# Side-chain swaps in a nanobody against a bacterial Imm33-like protein

The target was a bacterial Imm33-like domain-containing protein: MQDQQRAVCLQVGAPNVGCNLHQKVGISRNVKEGLRPLNGLRIQPEGDTTGWYIWAGEVFFEASDFFVPLHVVHLADWAPLVIPYLGLPPGWRFLLTEHYEDVWEDRELLKQVEKDLFRSVR

The starting nanobody, numbered sequentially like the target, was: QVQLVESGGGSVQAGGSLRLSCAASGRTSGALAMAWFRQAPGKERENVAVIFLYSGKTYYAESVKGRFTISRDNAKNTVYLQMNSLKPEDTAVYYCAAIYYPFLSYDSPDGYDYWGQGTQVTVSS

The two are predicted to dock like this:
């Protein structure tokens, strides 16, 4: 886990800020269904969150509880593909399939992004 | 940052056609959906058509179904609105918009994170 995260951060030129196994990500239930692509974005952590929000495919977010809390230690059971990217700092995103990778900084995430969908994880 | 630029607006007689284009530039990865909205004088901005970028699924306002078609090119950086059988009621400024961050609704302006400058469409009788 840590070696892969260090390698990704080095490859994209980002500091590795880590991701505490006992803190939470927001994750959509459809990730376990094998839908692609896997999307991730990291906002500023609040409370017991890592700031990571992860979902699959093109979902129309029909309810404020679309994201559910999941401790990082369990994330490999849901989405092993995302584990190497979890060390990226707030302001970073990824888009992944088994055959595609894009990782980029999105500084708009560092502005106060207030979405009802994120509240259910905090 | 993403910039959206519309083109293709103009004046046309009722029954005519126009094709609008929306070119996206900057960091375009991560877009979830793109849409066309329109705003006539004295009215609120309303959704016209939406395309979801991974599935290709489309949605249309009832007032334009069967006349308008939203589509995208193979490069995924340009979205089009083909407008056929135009009516004077279609006169408005047309805006391209994109969803990049999770939100609850695709037909509300509140869910769209980036907007173009708008292009005028005028349909005369």
């Amino acid at each position: 886990m840590q070696d892969q995260q260090r390698a990704v951060c080095l490859q994209v030129g980002a500091p590795n800020v880590g991701c505490n196994l006992h803190q939470k990500v927001g994750i959509s239930r459809n990730v376990k269904e094998g839908l692609r692509p896997l999307n991730g974005l990291r906002i500023q952590p609040e409370g017991d969150t890592t700031g990571w929000y992860i979902w699959a495919g093109e979902v129309f977010f029909e309810a404020s509880d679309f994201f559910v809390p999941l401790h990082v230690v369990h994330l490999a059971d849901w989405a092993p593909l995302v584990i190497p990217y979890l060390g990226l700092p707030p302001g970073w995103r990824f888009l992944l399939t088994e055959h595609y990778e894009d990782v980029w900084e999105d500084r708009e995430l560092l502005k106060q992004v207030e979405k009802d969908l994120f509240r259910s994880v905090r | 940052q993403v910039q959206l630029v519309e083109s293709g607006g103009g004046s046309v007689q009722a029954g005519g056609s126009l094709r609008l284009s929306c070119a996206a530039s900057g960091r375009t990865s991560g877009a979830l959906a793109m849409a066309w909205f329109r705003q006539a004088p004295g009215k609120e901005r309303e959704n016209v058509a939406v395309i979801f970028l991974y599935s290709g699924k489309t949605y249309y306002a009832e007032s334009v179904k069967g006349r308008f078609t939203i589509s995208r090119d193979n490069a995924k950086n340009t979205v089009y609105l083909q407008m056929n059988s135009l009516k004077p009621e279609d006169t408005a400024v047309y805006y391209c918009a994109a969803i990049y961050y999770p939100f609850l609704s695709y037909d509300s302006p509140d869910g769209y994170d980036y907007w173009g400058q708008g292009t005028q469409v005028t349909v005369s009788s």

All structures and effects on binding described here were computed, and none has been tested by experiment.

1. The binder swaps Ala31→Asn/Leu53→Gln/Leu104→Tyr were together predicted to be beneficial. In CDR3, Tyr104 kept the leucine's contacts with target Ala63 and Leu117 and also reached Asp116, plausibly through its longer, polar-tipped ring. Gln53 in CDR2 only grazed target Glu58, losing a backbone hydrogen bond, and position 31 in CDR1 made no lasting contact either way. No swap could be credited alone, and all three entered the baseline.

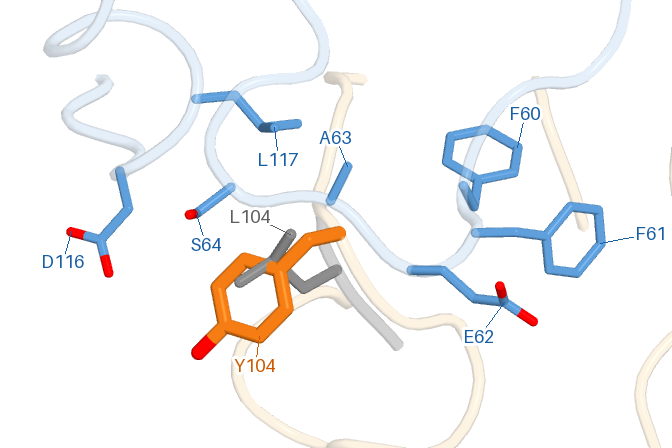
Leu104→Tyr near target Ala63, Asp116 and Leu117, with the old side chain gray, the new one orange and target residues blue. Here and below, any dashes link polar atoms that lie close in one sampled model; only those that persist from model to model count as bonds in the text.

2. Leu32→Val/Phe52→Ile was predicted to be deleterious. In CDR1, Val32 touched target Val59 instead of Trp55. In CDR2, Ile52 retained target Glu58 but lost Phe60 and Phe61. The smaller, β-branched side chains probably reached these aromatic rings less well, and a new backbone hydrogen bond from binder Gly30 to target Arg93 did not compensate. The baseline stood.

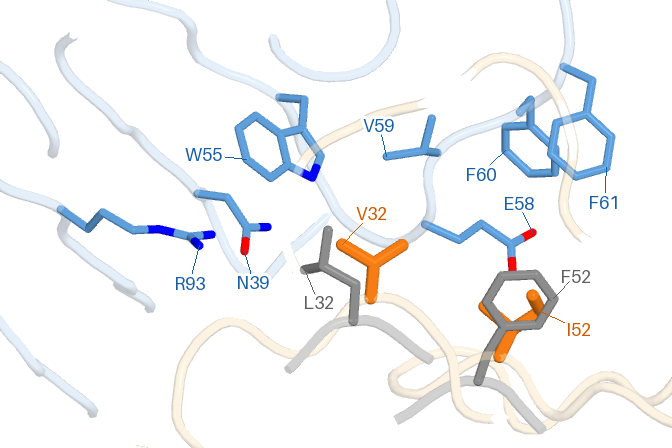
Leu32→Val/Phe52→Ile with target Trp55, Glu58, Val59, Phe60 and Phe61.

3. For Ser55→Arg/Tyr101→Arg, the predicted effect was strongly deleterious. Ser55 in CDR2 had hydrogen-bonded to target Glu58, whereas arginine made no stable contact despite its complementary charge. Tyr101 in CDR3 had rested against target Arg93, Asp106 and Leu109 and hydrogen-bonded to Asp106, but Arg101 kept only Leu109. Binder Ser29 also left target Trp104. Both swaps were dropped.

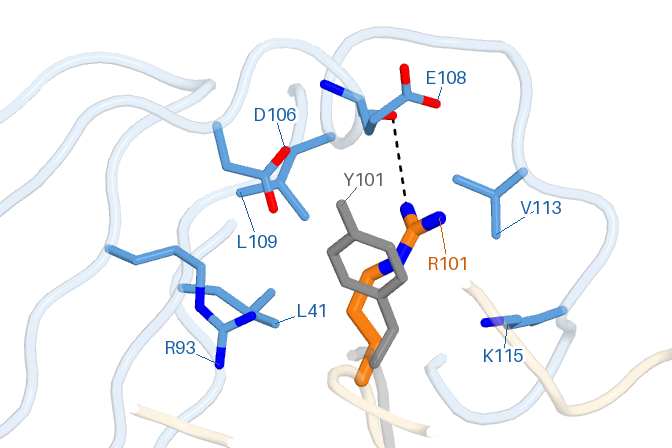
Tyr101→Arg among target Arg93, Asp106 and Leu109.

4. Ser29→Trp/Tyr54→Val/Pro102→Leu was also predicted to be strongly deleterious, and was discarded. Trp29 still met target Trp104 but lacked the serine's hydrogen bond to Asp102. Val54 kept a backbone bond to target Glu58 without lying against it, while Leu102 held target Trp55 and exchanged Phe67 for Leu41, Phe60 and Arg93. The nanobody shifted, forming new contacts but breaking those of its Leu32 with target Trp55, its Tyr100 with Arg93 and its Tyr101 with Leu109.

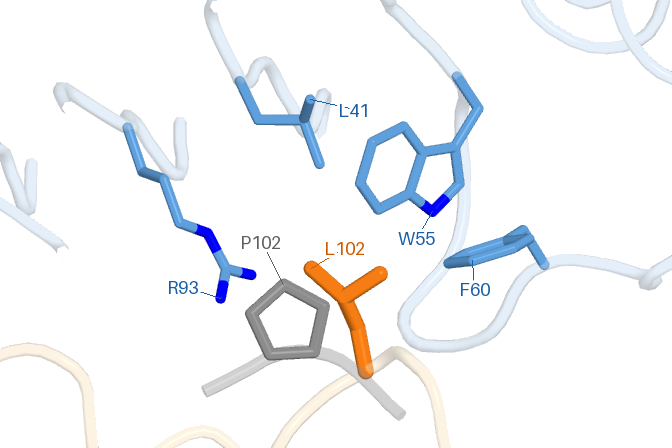
Pro102→Leu near target Leu41, Trp55, Phe60 and Arg93, with the old binder laid onto the new pose.

5. Arg27→Tyr/Tyr101→Asn was predicted to be severely deleterious, leaving the baseline unchanged. Arg27 in CDR1 had lain against target Trp104, and Tyr101 had combined ring contacts with a hydrogen bond to target Asp106. Asparagine is probably too short to do both. The mutant could not be placed reliably, so the loss could not be divided between the swaps.

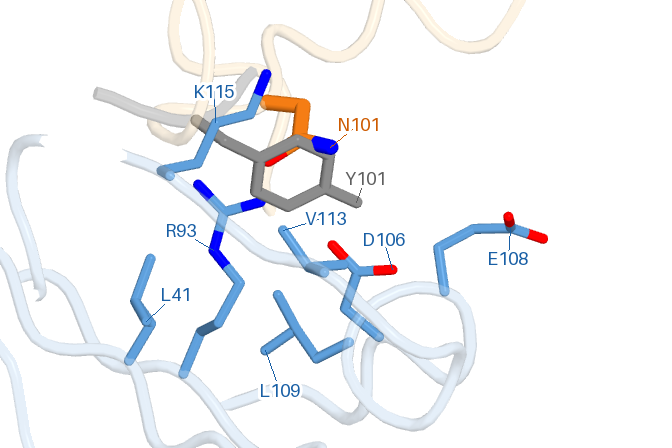
Tyr101→Asn near target Arg93, Asp106 and Leu109.

6. The single CDR3 swap Tyr100→Glu had a strongly deleterious predicted effect and was rejected. The tyrosine had hydrogen-bonded to target Arg93 through its backbone, which glutamate could in principle also do, yet no dependable complex emerged. The old contact did not explain this, though a negative charge near target Asp106 may have been unfavorable.

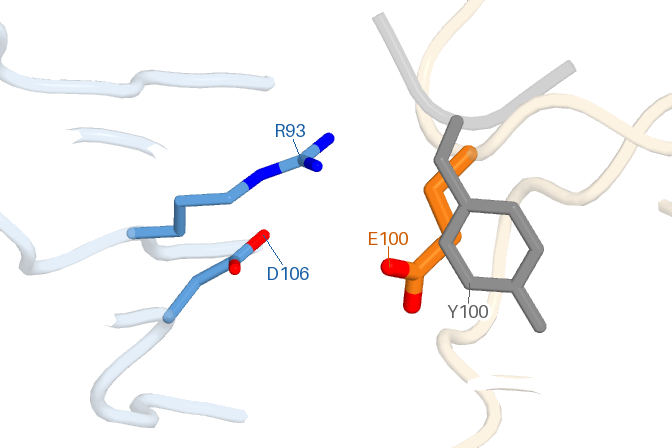
Binder Tyr100→Glu, laid onto the earlier pose beside target Arg93 and Asp106.

7. Ser29→Asp/Tyr106→Arg was predicted to be highly deleterious and was set aside. Asp29 lost the serine's contacts with target Asp102 and Trp104, plausibly because the carboxylates repelled each other. Arg106 in CDR3 lost the tyrosine's contact with target Phe61. The binder moved, and its Tyr104 parted from target Asp116.

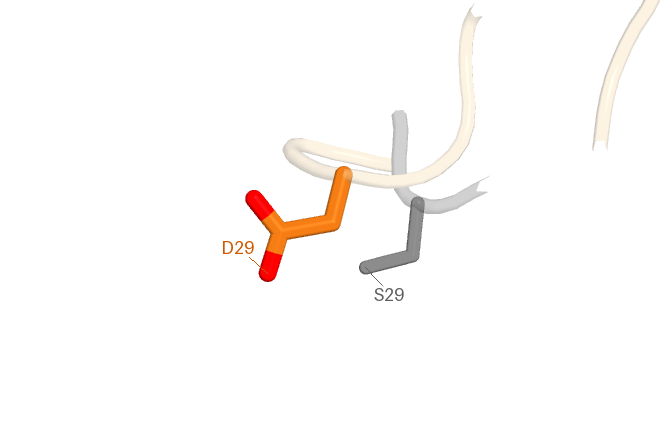
Ser29→Asp, with the old binder laid onto the new pose and no target residue close enough to draw.

8. Gly111→Thr was predicted to be neutral. This CDR3 glycine had only brushed target Lys115, and threonine formed no persistent contact, suggesting a peripheral position. Binder Phe103 gained a contact with target Phe61 without evident benefit, and the baseline kept glycine.

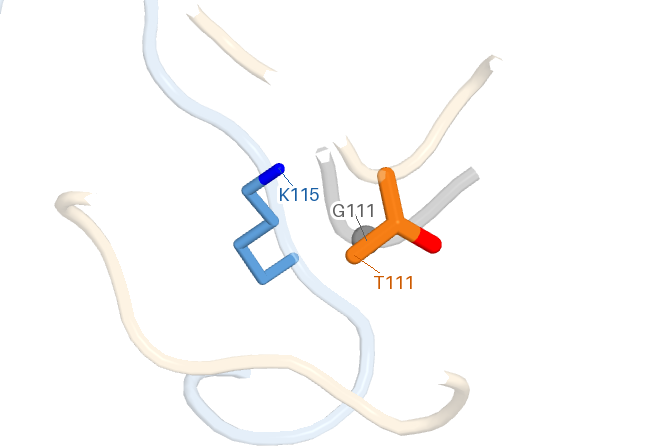
Gly111→Thr near target Lys115.

9. On its own, Tyr101→Glu was predicted to be strongly deleterious. No credible binding arrangement remained. Glutamate removed the ring that had met target Arg93 and Leu109, and replaced a hydrogen-bond donor to Asp106 with a like charge. Together with the arginine and asparagine mutants, this suggested that the site needed both ring and hydroxyl, and tyrosine stayed.

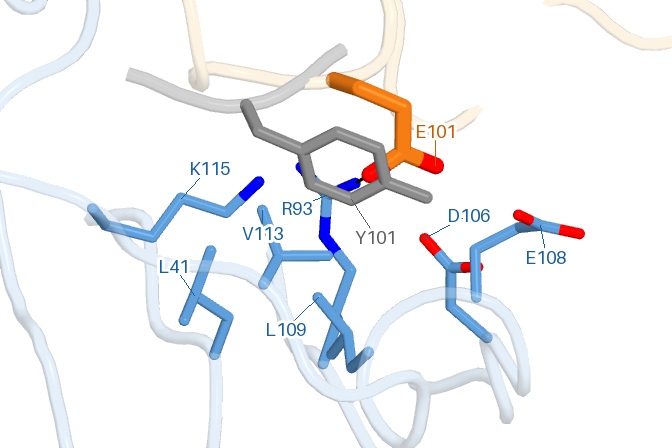
Tyr101→Glu among target Arg93, Asp106, Glu108 and Leu109.

10. Pro102→Gly likewise had a severely deleterious predicted effect and was not kept. The CDR3 proline had nestled against target Trp55 and Phe67, and without it the binder's position was uncertain. Proline offers aromatic rings a compact nonpolar surface and restrains the backbone, so glycine probably cost both fit and loop rigidity.

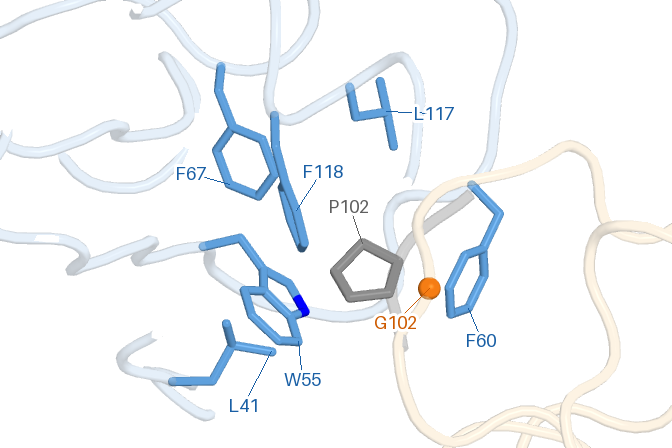
Pro102→Gly, laid onto the earlier pose near target Trp55, Phe67 and Phe118.

11. Tyr100→Thr/Tyr106→Lys was predicted to be beneficial and became the baseline. Thr100 preserved the backbone hydrogen bond to target Arg93, showing that this bond needed no aromatic ring. Lys106 had no regular partner where tyrosine had touched target Phe61, and the salt bridge from binder Asp113 to target Lys115 disappeared. These contacts did not account for the gain, nor could it be assigned to either swap.

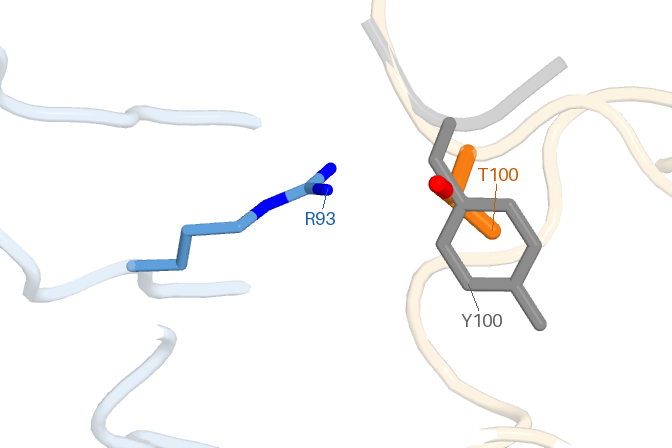
Binder Tyr100→Thr beside target Arg93.

12. The prediction for Phe52→Leu was beneficial, and the swap was carried forward. In this baseline, Phe52 had lain against target Glu58 alone, while leucine engaged both Glu58 and Phe61. Leucine, which branches farther from the backbone than isoleucine, may have fitted this space better than either that residue or a flat ring.

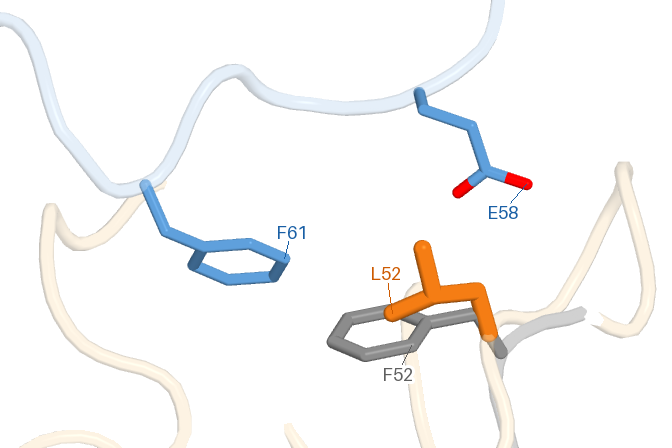
Phe52→Leu with target Glu58 and Phe61.

13. Ser29→Val was predicted to be strongly deleterious, so serine was retained. Valine has no hydroxyl to offer target Asp102, and it lost Trp104 as well. The nanobody shifted, and in CDR2 Tyr54 lost its hydrogen bond to target Asn39 and its contact with Gly57, while Ser55 lost a hydrogen bond to Glu58. This small CDR1 residue apparently helped to position the neighboring loop too.

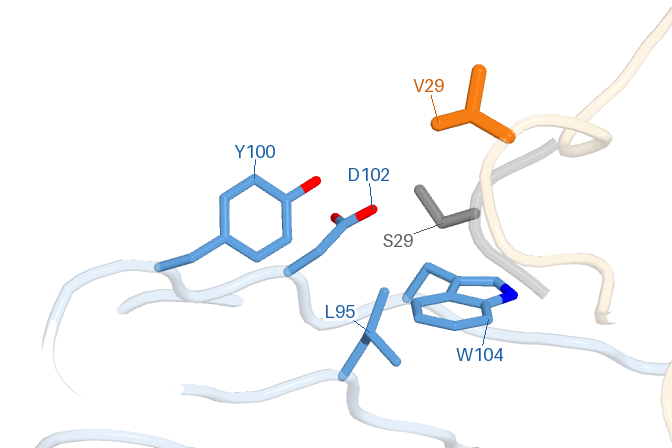
Ser29→Val near target Asp102 and Trp104.

14. A strongly deleterious effect was predicted for Gly30→Ser/Ile99→Pro/Pro102→Ala, which was abandoned. Gly30 had only skirted target Arg93 and Trp104, but Ile99 had contacted Phe61, and Pro102 had sat among Trp55, Val59, Phe67 and Phe118. The mutant gave no trustworthy complex. Losing Pro102 may have sufficed, as it had with glycine, although proline at 99 could also have distorted CDR3.

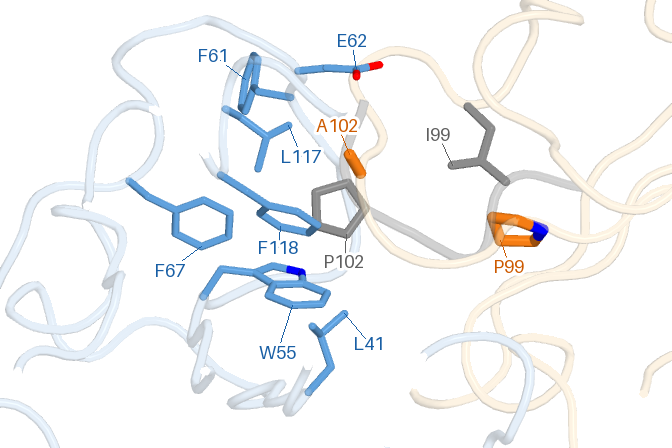
Pro102→Ala/Ile99→Pro near target Trp55, Phe61, Phe67 and Phe118.

15. Ser55→Lys/Thr100→Trp/Ser105→Leu was predicted to be highly deleterious, and the baseline held. Ser55 had hydrogen-bonded to target Glu58 and Thr100 to Arg93, while Ser105 in CDR3 had no consistent partner. With the binding orientation unresolved, the cause stayed uncertain. Lysine, like arginine before it, may have been too long to reproduce the serine's close bonds to Glu58.

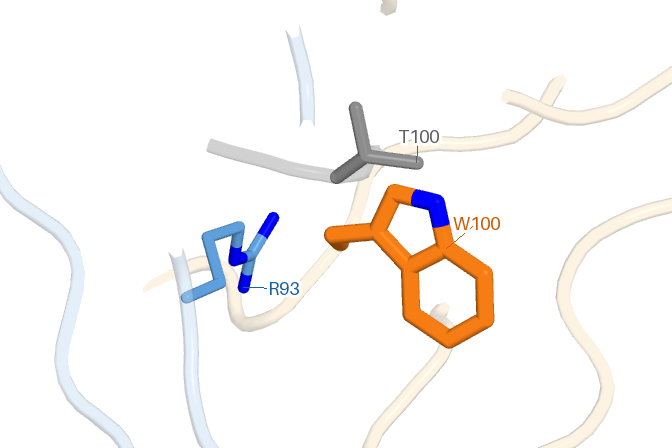
Binder Thr100→Trp, laid onto the earlier pose beside target Arg93.

16. Ser29→Asp/Leu52→Val/Pro102→Ser was predicted to be severely deleterious and was not adopted. It removed the hydroxyl bonded to target Asp102, shortened the side chain meeting Glu58 and Phe61, and put a polar residue where proline had faced Trp55, Val59, Phe67 and Phe118. Any of these could have contributed to the lack of a well-defined complex.

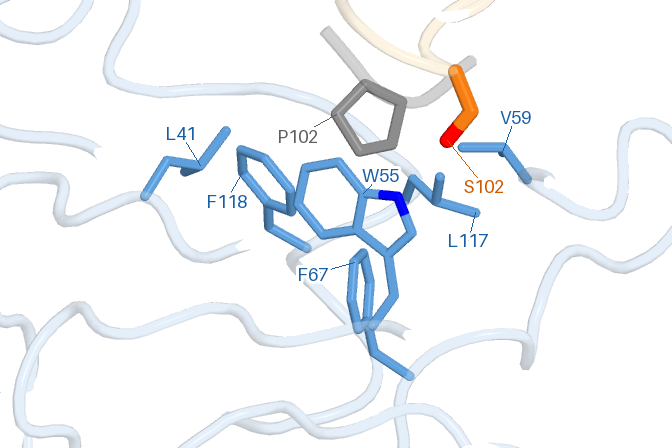
Pro102→Ser, laid onto the earlier pose among target Trp55, Val59, Phe67 and Phe118.

17. Although chemically conservative, Arg27→Lys/Leu32→Met/Leu52→Val was predicted to be strongly deleterious. Lys27 preserved the salt bridge to target Asp102 and the contact with Trp104, and Met32 kept Trp55 while adding Val59. Val52, however, left target Glu58 and Phe61 and merely skimmed Val59 and Phe60. The binder shifted, and despite new contacts by its Val50 and Pro102, its Tyr54 and Ser55 lost their backbone bonds to target Glu58. Valine was the likeliest cause, though it was never isolated, and the swaps were dropped.

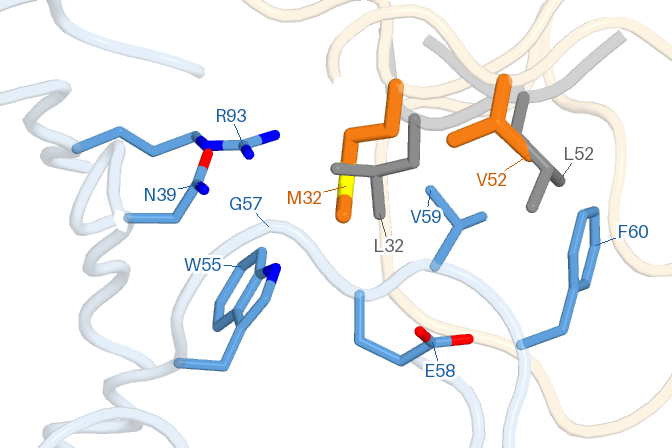
Leu32→Met/Leu52→Val near target Trp55, Glu58, Val59 and Phe60.

The best design was mutant 12, carrying Ala31→Asn/Phe52→Leu/Leu53→Gln/Tyr100→Thr/Leu104→Tyr/Tyr106→Lys. It had a confidently modeled interface and was predicted to bind far better than the starting nanobody.

Its sequence was: QVQLVESGGGSVQAGGSLRLSCAASGRTSGNLAMAWFRQAPGKERENVAVILQYSGKTYYAESVKGRFTISRDNAKNTVYLQMNSLKPEDTAVYYCAAITYPFYSKDSPDGYDYWGQGTQVTVSS

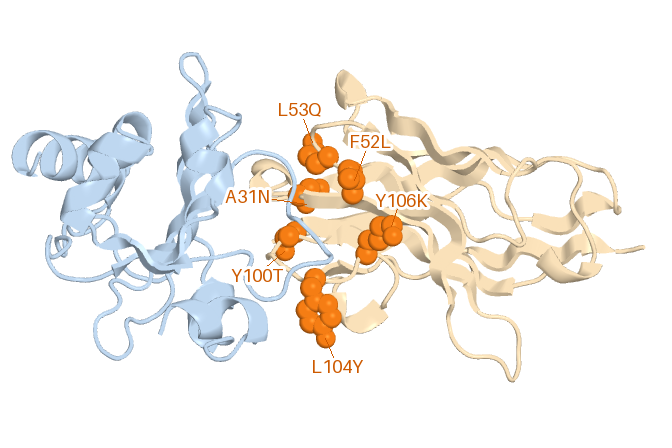
The final complex, with the target pale blue, the binder pale orange and side chains that differ from the start as orange spheres.

Against this target, the predictions favored a close fit from all three binder loops. In CDR3, they favored the compact, rigid Pro102 against target Trp55, Val59, Phe67 and Phe118, and the ring and hydroxyl of Tyr101 against target Leu109 and Asp106. Binder position 100 bonded to target Arg93 through its backbone and accepted threonine. Binder Ile99 and Lys106 met target Phe61 in the final model, where the salt bridge from binder Asp113 to target Lys115 had returned.

In CDR1, the favored arrangement set the small hydrogen-bond donor Ser29 and the positive Arg27 against target Asp102 and Trp104, with nonpolar Leu32 against Trp55. In CDR2, it placed Leu52 against target Glu58 and Phe61, with Tyr54 and Ser55 hydrogen-bonding to Glu58 and Tyr54 also bonding to Asn39.

The predictions disfavored replacing binder Ser29, Tyr101 or Pro102, or putting glutamate at binder position 100. They also argued against β-branched residues at 52 and long basic residues at 55, although those appeared only alongside other swaps.